Biochemist: The target is the CNA-B domain of serine-aspartate repeat-containing protein I from Staphylococcus saprophyticus.

Its sequence is: TYNLGDYVWLDKNKDGIQNDDEKGISGVYVILKDSNNKELQRATTDDTGRYQFNNLQNGTYNVEFVIPNNYTPSPSNTIDNDTIDSDGQKDGDSNVVVAKGTINNADNMTVDTGFYETP

The starting nanobody, numbered sequentially, is: QVQLVETGGGLVQPGGSLRLSCTASGFSLRYDIMYWVRQAPGKGLEWLSEIYSNYGLISYADSVKGRFTISRDNAKNTLYLQMNSLQPDDTAVYFCAKDEPGIGVPLGQFAYWGQGTQVTVSS

Predicted structure:
């Protein structure tokens, strides 16, 4: 089995680029679903902004990040852009960012997303 | 060290109400998903409700929706469960629970539990 993560960060300049002086956002609600959109696990980001789902088989997963209060998703998140055209009600109006993560015989600690404080 | 302590259980008549408290120490509950669960005599664990303080997100099992209300007081680091219209089927030990921040878990595999408080609904 393998692990999938990793990071939710504060995008202070709103450019969607993770840089060295950014910090993590703690307490972000993250939901792991399989390719059929069935919920498998839930997590919250720790005090450094990191999260990890363990014990995963090979496959493609949907990782949903619930948008925290007073935050807006960064414009160049690694989300699946196809969900933008789906209807503006991504998964029942909870305002989530969805990223895909693939497990193929190795951990995938590259599923990151950024948010900036809503003006 | 993380501790959860449930209080407020007791004996109540059918139709009555109780308010359970879960006092947390060793962490701030504002950054975690908090759960209420119960276990009736001879039964498995039943998820009842969850609250995620950062979002104000609240959900309930169908069996308690409309009768139970989860809430929290972040200043007192305390989680609450208001239980109204109690029936004999609500008799159980009630627990609050949480996961470890940063680590994902399936529902029902909580990292931390309280010792539970007994609720008995009987005439």
């Amino acid at each position: 089995t393998y692990n999938l993560g990793d990071y939710v960060w504060l995008d202070k300049n709103k450019d969607g680029i993770q840089n060295d002086d950014e910090k993590g956002i703690s307490g972000v609600y993250v939901i792991l679903k399989d390719s059929n959109n069935k919920e498998l696990q839930r997590a919250t980001t720790d005090d450094t902004g990191r999260y990890q789902f363990n014990n995963l088989q090979n496959g493609t997963y949907n990782v949903e990040f619930v948008i925290p209060n007073n935050y807006t998703p960064s414009p160049s998140n690694t989300i699946d852009n196809d969900t933008i055209d789906s209807d503006g009600q991504k998964d029942g109006d909870s305002n989530v960012v969805v990223a895909k993560g693939t497990i193929n015989n190795a951990d995938n600690m590259t599923v990151d997303t950024g948010f900036y404080e809503t003006p | 060290q993380v501790q959860l302590v449930e209080t407020g259980g007791g004996l109540v008549q059918p139709g009555g109400s109780l308010r359970l408290s879960c006092t947390a120490s060793g962490f701030s509950l504002r950054y975690d998903i908090m759960y209420w669960v119960r276990q009736a005599p001879g039964k498995g664990l039943e998820w009842l409700s969850e609250i995620y303080s950062n979002y104000g997100l609240i959900s309930y099992a169908d069996s308690v929706k409309g009768r139970f209300t989860i809430s929290r007081d972040n200043a007192k680091n305390t989680l609450y469960l208001q239980m109204n219209s109690l029936q004999p089927d609500d008799t159980a030990v009630y627990f609050c629970a949480k996961d470890e921040p940063g680590i994902g878990v399936p529902l029902g595999q909580f990292a931390y539990w309280g010792q539970g408080t007994q609720v008995t609904v009987s005439s």

Structural biologist: Every complex here is a computed model, and every binding outcome is predicted rather than measured.

Biochemist: With the starting nanobody as the reference, what do Y55N in CDR2 and P101N, G102Q and P106S in CDR3 do?

Structural biologist: Together they give a large predicted loss. In the reference, binder Tyr55 lies against target Val28, Tyr29, Val66 and Pro68. Pro101 and Pro106 rest on target Asp46 and Gln41, while Gly102 makes backbone hydrogen bonds with target Thr44 and Gln52. The variant cannot be placed reliably, so its contacts are unknown, and no single mutation can be blamed.

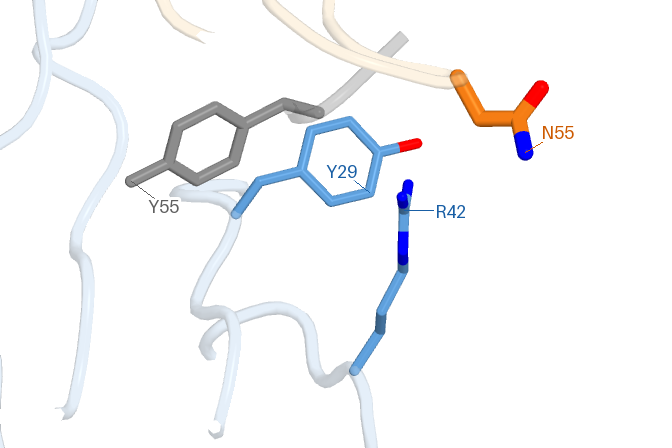
Y55N is shown near target Tyr29 and Arg42, with the old binder overlaid on the new pose, the old side chain gray, the new one orange and target residues blue. Here and below, any dashes link polar atoms that lie close in one sampled model; the text follows the consensus of the predictions, so the two can differ.

Biochemist: What about G104V alone, in CDR3?

Structural biologist: It is expected to hurt badly. Binder Gly104 hydrogen-bonds to target Gln52, backbone to backbone, and with valine there is no dependable binding arrangement. Glycine permits close approaches and unusual backbone angles, so a branched side chain probably crowds the target or distorts the loop.

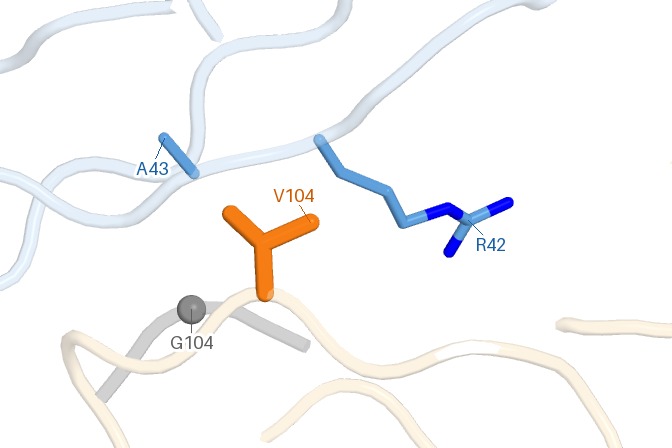
G104V is shown near target Arg42 and Ala43, with the old binder overlaid on the new pose.

Biochemist: How does G102S fare in the same loop?

Structural biologist: It comes out behind in the prediction. The model becomes too uncertain to say whether the backbone bonds to target Thr44 and Gln52 survive. Serine is small, which suggests that this position tolerates very little beyond glycine.

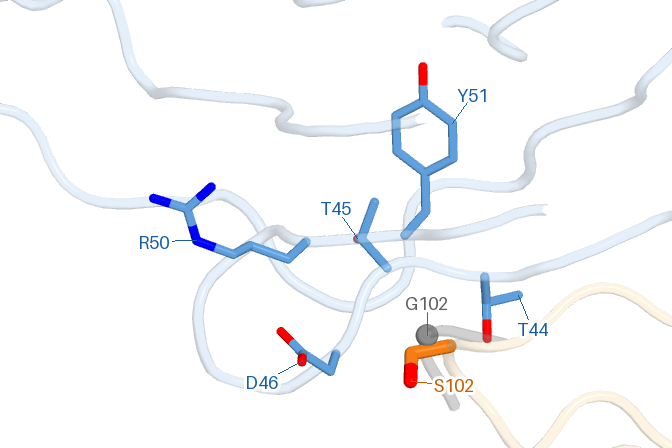
G102S is shown with target Thr44, Thr45, Asp46, Arg50 and Tyr51.

Biochemist: And Y55I, back in CDR2?

Structural biologist: The prediction is essentially unchanged, so the reference keeps tyrosine. Isoleucine still meets target Val66 and Pro68, but gives up the packing on Val28 and Tyr29 and the hydrogen bonds to the Tyr29 and Val66 backbones. Binder Glu50 gains packing against target Arg42. Covering the nonpolar patch may matter more than those bonds.

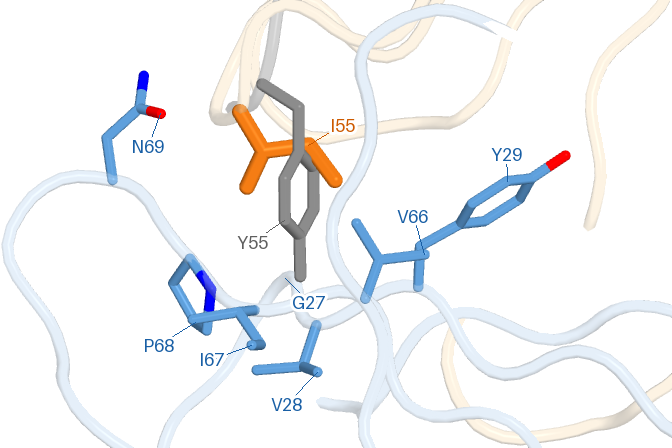
Y55I is shown with target residues including Val28, Tyr29, Val66 and Pro68.

Biochemist: What happens when G102M is paired with V105Q in CDR3?

Structural biologist: The pair underperforms severely in silico. Both original residues bond through their backbones, Gly102 to target Thr44 and Gln52, and Val105 to target Arg42. The variant has no trustworthy pose. Methionine may be too bulky, though its effect cannot be separated from glutamine's.

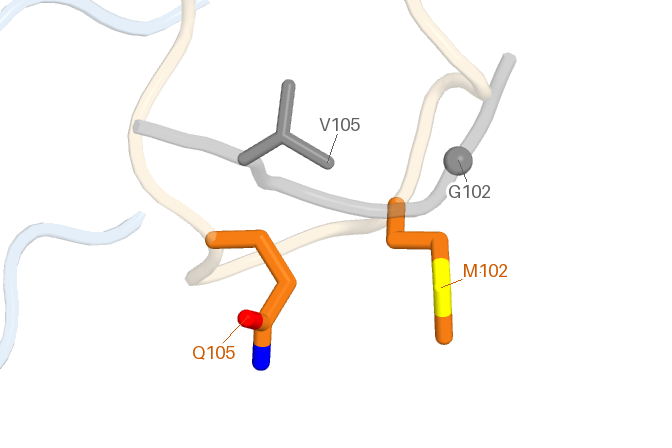
G102M and V105Q are shown with the old binder overlaid on the new pose and no target residue close enough to draw.

Biochemist: What about Y31I in CDR1 together with G104V?

Structural biologist: That is a large predicted loss, with no reliable placement. Binder Tyr31 only grazes target Gly27, whereas Gly104 bonds to target Gln52. G104V alone is already very damaging, so we learn little about Y31I.

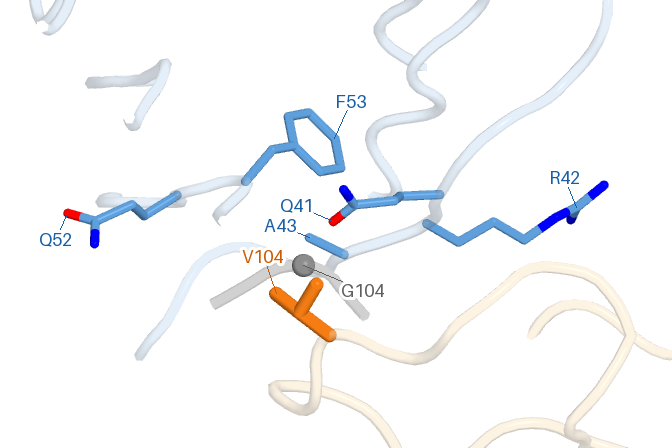
G104V is shown with target Gln41, Arg42, Ala43, Gln52 and Phe53.

Biochemist: And G102H by itself?

Structural biologist: It falls far behind in the prediction, leaving no credible contacts to compare with glycine's bonds to target Thr44 and Gln52. Histidine costs more than serine, as one would expect if space beside this backbone is tight.

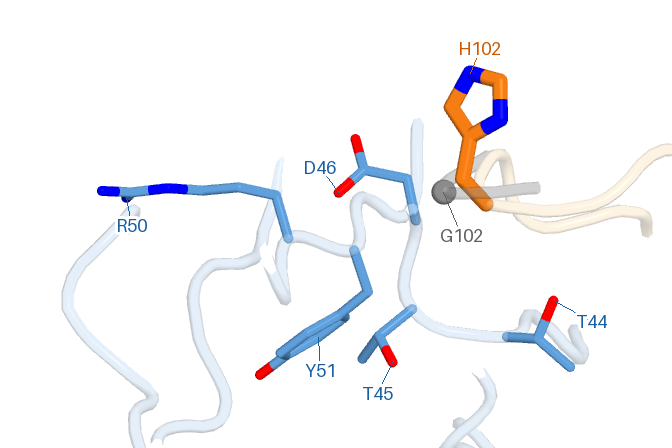
G102H is shown with target Thr44, Thr45, Asp46, Arg50 and Tyr51.

Biochemist: What does V105T do?

Structural biologist: It is expected to help, and this variant becomes the reference. Binder Thr105 keeps valine's backbone hydrogen bond to target Arg42, so the contacts don't explain the gain. Threonine preserves the branched shape that suits an extended backbone, and its hydroxyl may be more comfortable in these polar surroundings.

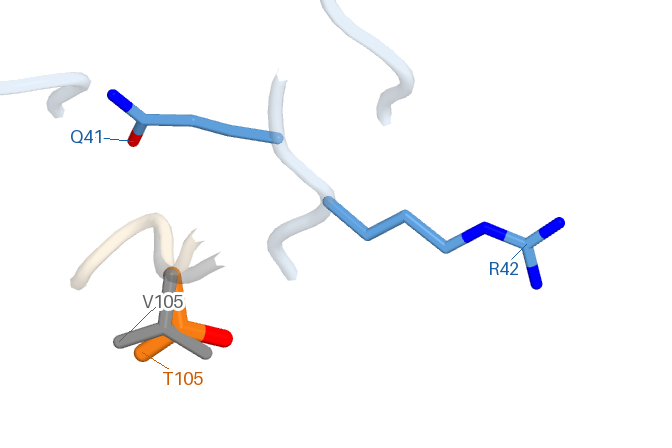
V105T is shown beside target Gln41 and Arg42.

Biochemist: On that background, how do I33L in CDR1 and P101L, G104L and T105L in CDR3 perform?

Structural biologist: They underperform by a wide margin in silico. In the reference, Ile33 sits against target Tyr29 and Thr44, while the CDR3 residues engage target Asp46, Gln52 and Arg42. Where the leucines would sit is unclear. Losing Gly104 is a plausible cause, but any of the others could contribute.

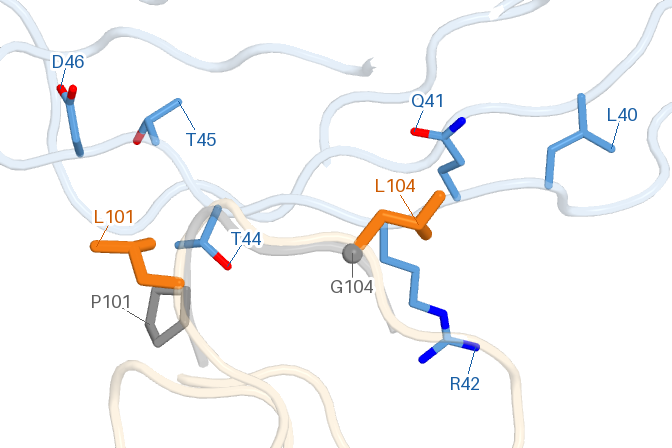
G104L and P101L are shown near target residues including Arg42, Thr44 and Asp46, with the old binder overlaid on the new pose.

Biochemist: What about P101H alone?

Structural biologist: It is expected to hurt greatly. Binder Pro101 rests against target Asp46, and the histidine variant finds no convincing fit. Proline restricts the backbone, so it may hold neighboring Gly102 in position for hydrogen bonding.

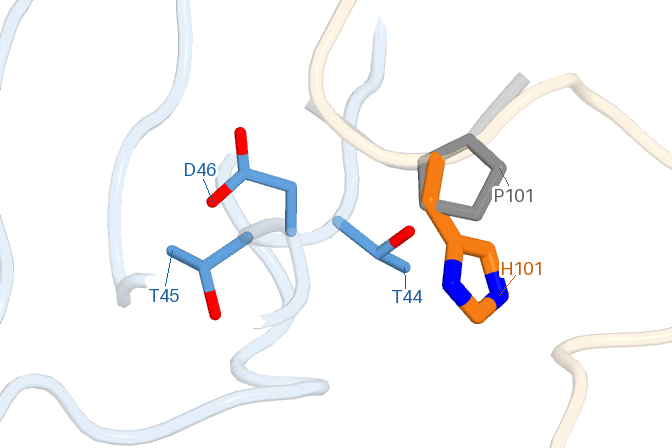
P101H is shown with target Thr44, Thr45 and Asp46.

Biochemist: How about I33P in CDR1 with F110Y in CDR3?

Structural biologist: This variant comes out ahead in the prediction, and both mutations join the reference. Pro33 keeps isoleucine's packing against target Tyr29 and Thr44, while binder position 110 has no consistent contact before or after. Binder Tyr35 gains a hydrogen bond to target Tyr29, although binder Tyr52 and Tyr55 lose packing on target Gly27 and Val28, respectively. Proline might stiffen CDR1 usefully, but neither mutation is tested alone.

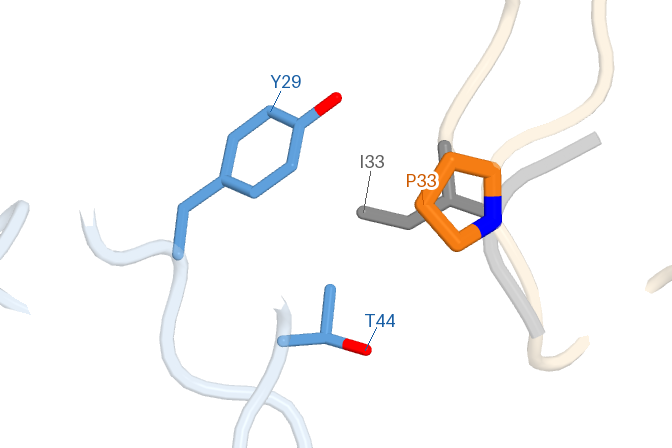
I33P is shown beside target Tyr29 and Thr44.

Biochemist: What comes of Y52F in CDR2 with E100R in CDR3?

Structural biologist: A predicted loss. Phe52 still lies against target Tyr29 and Thr44 but, lacking the hydroxyl, loses the hydrogen bond to the target's Gly27 backbone. Position 100 reverses charge without holding a target contact in either form. Binder Pro33 and Tyr35 lose their contacts with target Tyr29, while binder Leu57 and Ser59 pick up packing around target Gly88. The interface seems to shift, and either mutation could be responsible.

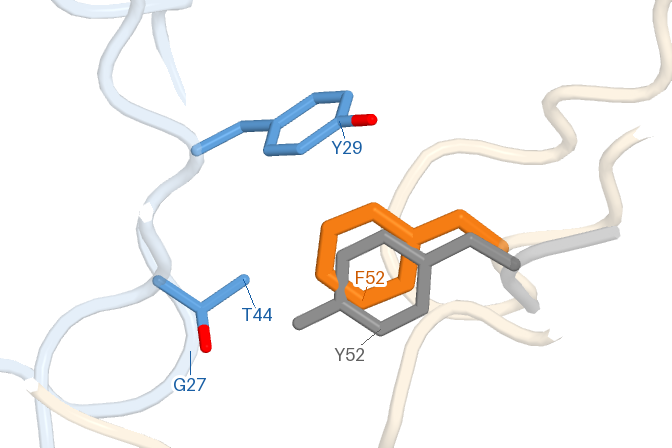
Y52F is shown with target Gly27, Tyr29 and Thr44.

Biochemist: And P33F combined with I103T, G104V and L107D in CDR3?

Structural biologist: The combination lands far behind in the prediction, without a dependable pose. Binder Ile103 and Leu107 only brush the target in the reference, whereas Pro33 fits against target Tyr29 and Thr44 and Gly104 bonds to target Gln52. G104V could account for the result, so the other mutations are hard to judge.

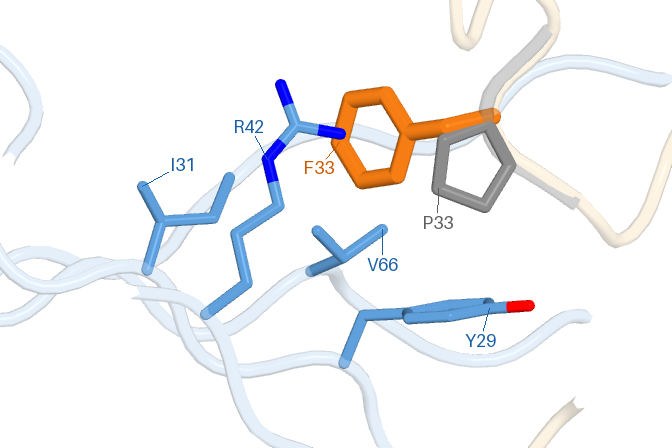
P33F is shown near target Tyr29, Ile31, Arg42 and Val66, with the old binder overlaid on the new pose.

Biochemist: What about Y55M with G104F?

Structural biologist: They bring a large predicted loss, and the new contacts are uncertain. At stake are Tyr55's contacts with target Tyr29, Val66 and Pro68, and Gly104's bond to target Gln52. Since position 55 accepts isoleucine in the starting design, I suspect the bulky ring at 104 more.

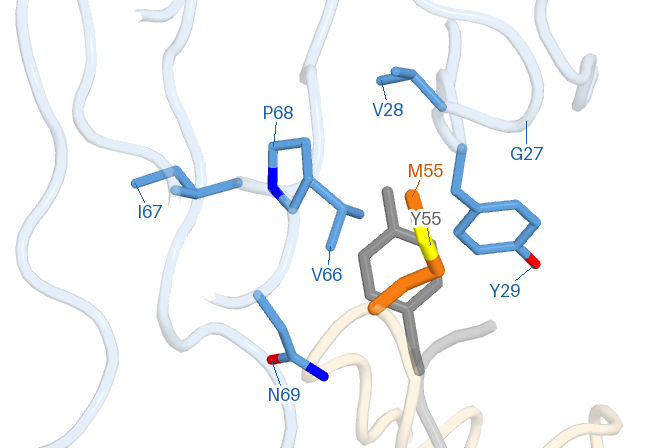
Y55M is shown with target residues including Tyr29, Val66 and Pro68.

Biochemist: How does L107P do on its own?

Structural biologist: It comes out about level in silico, so the reference stays. Leucine lightly touches target Leu40, and proline skims both Glu39 and Leu40. Binder Tyr52 regains packing on target Gly27, without a clear benefit.

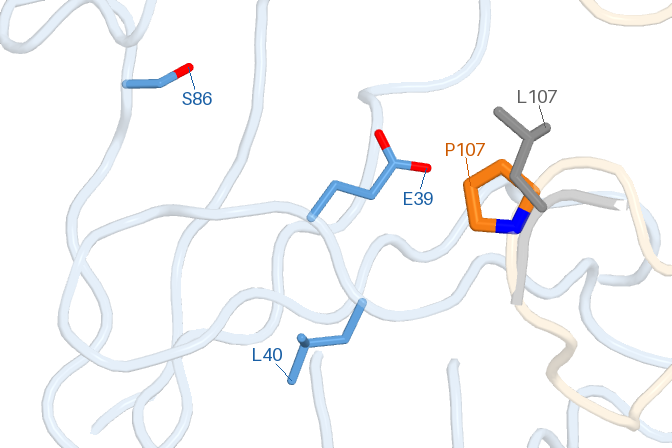
L107P is shown with target Glu39, Leu40 and Ser86.

Biochemist: What about P33F with T105I, P106I and Q109L in CDR3?

Structural biologist: That set is expected to hurt substantially. It replaces Pro33 against target Tyr29 and Thr44, Thr105 at target Arg42 and Pro106 against target Gln41, while binder Gln109 has no lasting contact. No reliable complex emerges. Exchanging two prolines for larger residues may disturb both loops, but the causes aren't separated.

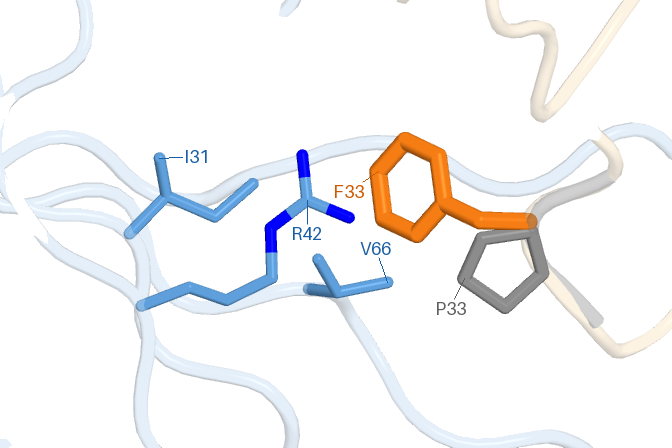
P33F is shown near target Ile31, Arg42 and Val66, with the old binder overlaid on the new pose.

Biochemist: And Y52F together with D99N, E100R and L107P in CDR3?

Structural biologist: This variant outperforms the reference in silico, and all four mutations are kept. Phe52 trades the hydrogen bond to target Gly27 for packing there, while staying against Tyr29 and Thr44. Pro107 now rests on target Glu39, where leucine only grazed Leu40. Binder positions 99 and 100 still make no consistent target contact.

Y52F with E100R is a predicted loss and L107P alone is neutral, so context appears to matter. D99N removes a negative charge and might alter the loop's shape or electrostatics, but it is never tested alone.

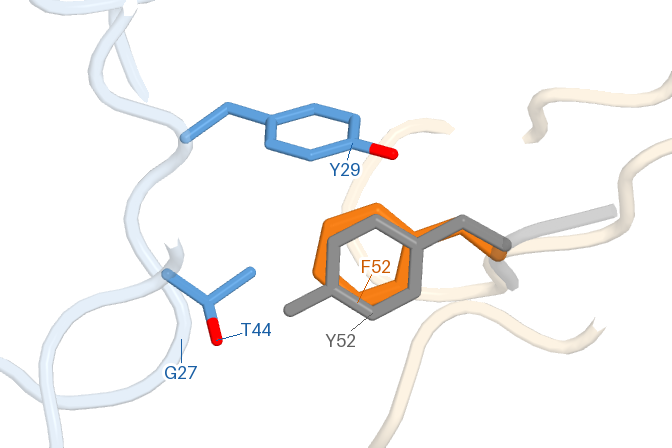
Y52F is shown beside target Gly27, Tyr29 and Thr44.

Biochemist: Which design is best overall?

Structural biologist: That one, carrying I33P, Y52F, D99N, E100R, V105T, L107P and F110Y. It comes out far ahead of the start in the prediction, though confidence in its modeled interface is moderate.

Its sequence is: QVQLVETGGGLVQPGGSLRLSCTASGFSLRYDPMYWVRQAPGKGLEWLSEIFSNYGLISYADSVKGRFTISRDNAKNTLYLQMNSLQPDDTAVYFCAKNRPGIGTPPGQYAYWGQGTQVTVSS

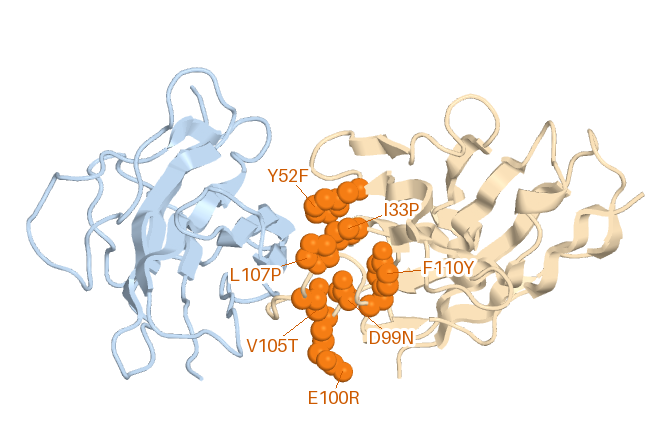
The final complex is shown with the target pale blue, the binder pale orange and the side chains that differ from the start as orange spheres.

Biochemist: So what does this target want from a binder?

Structural biologist: The predictions favor a CDR3 whose backbone bonds to target Arg42, Thr44 and Gln52. That goes with glycine at binder positions 102 and 104, and threonine over valine at 105. Prolines at 101, 106 and 107 flank this stretch, meeting target Asp46, Gln41 and Glu39, although Pro107 brings no gain alone.

They also favor surrounding target Tyr29. The best design uses compact Pro33 and aromatic Phe52 for packing, with hydrogen bonds from binder Tyr35 and Glu50. Position 55 suits a side chain that covers target Val66 and Pro68, whether tyrosine or isoleucine.

Above all, the predictions argue against replacing either of those glycines, since every variant that does so falls behind. Replacing Pro101 is also disfavored, and phenylalanine at 33 is suspect, though it appears only alongside other mutations.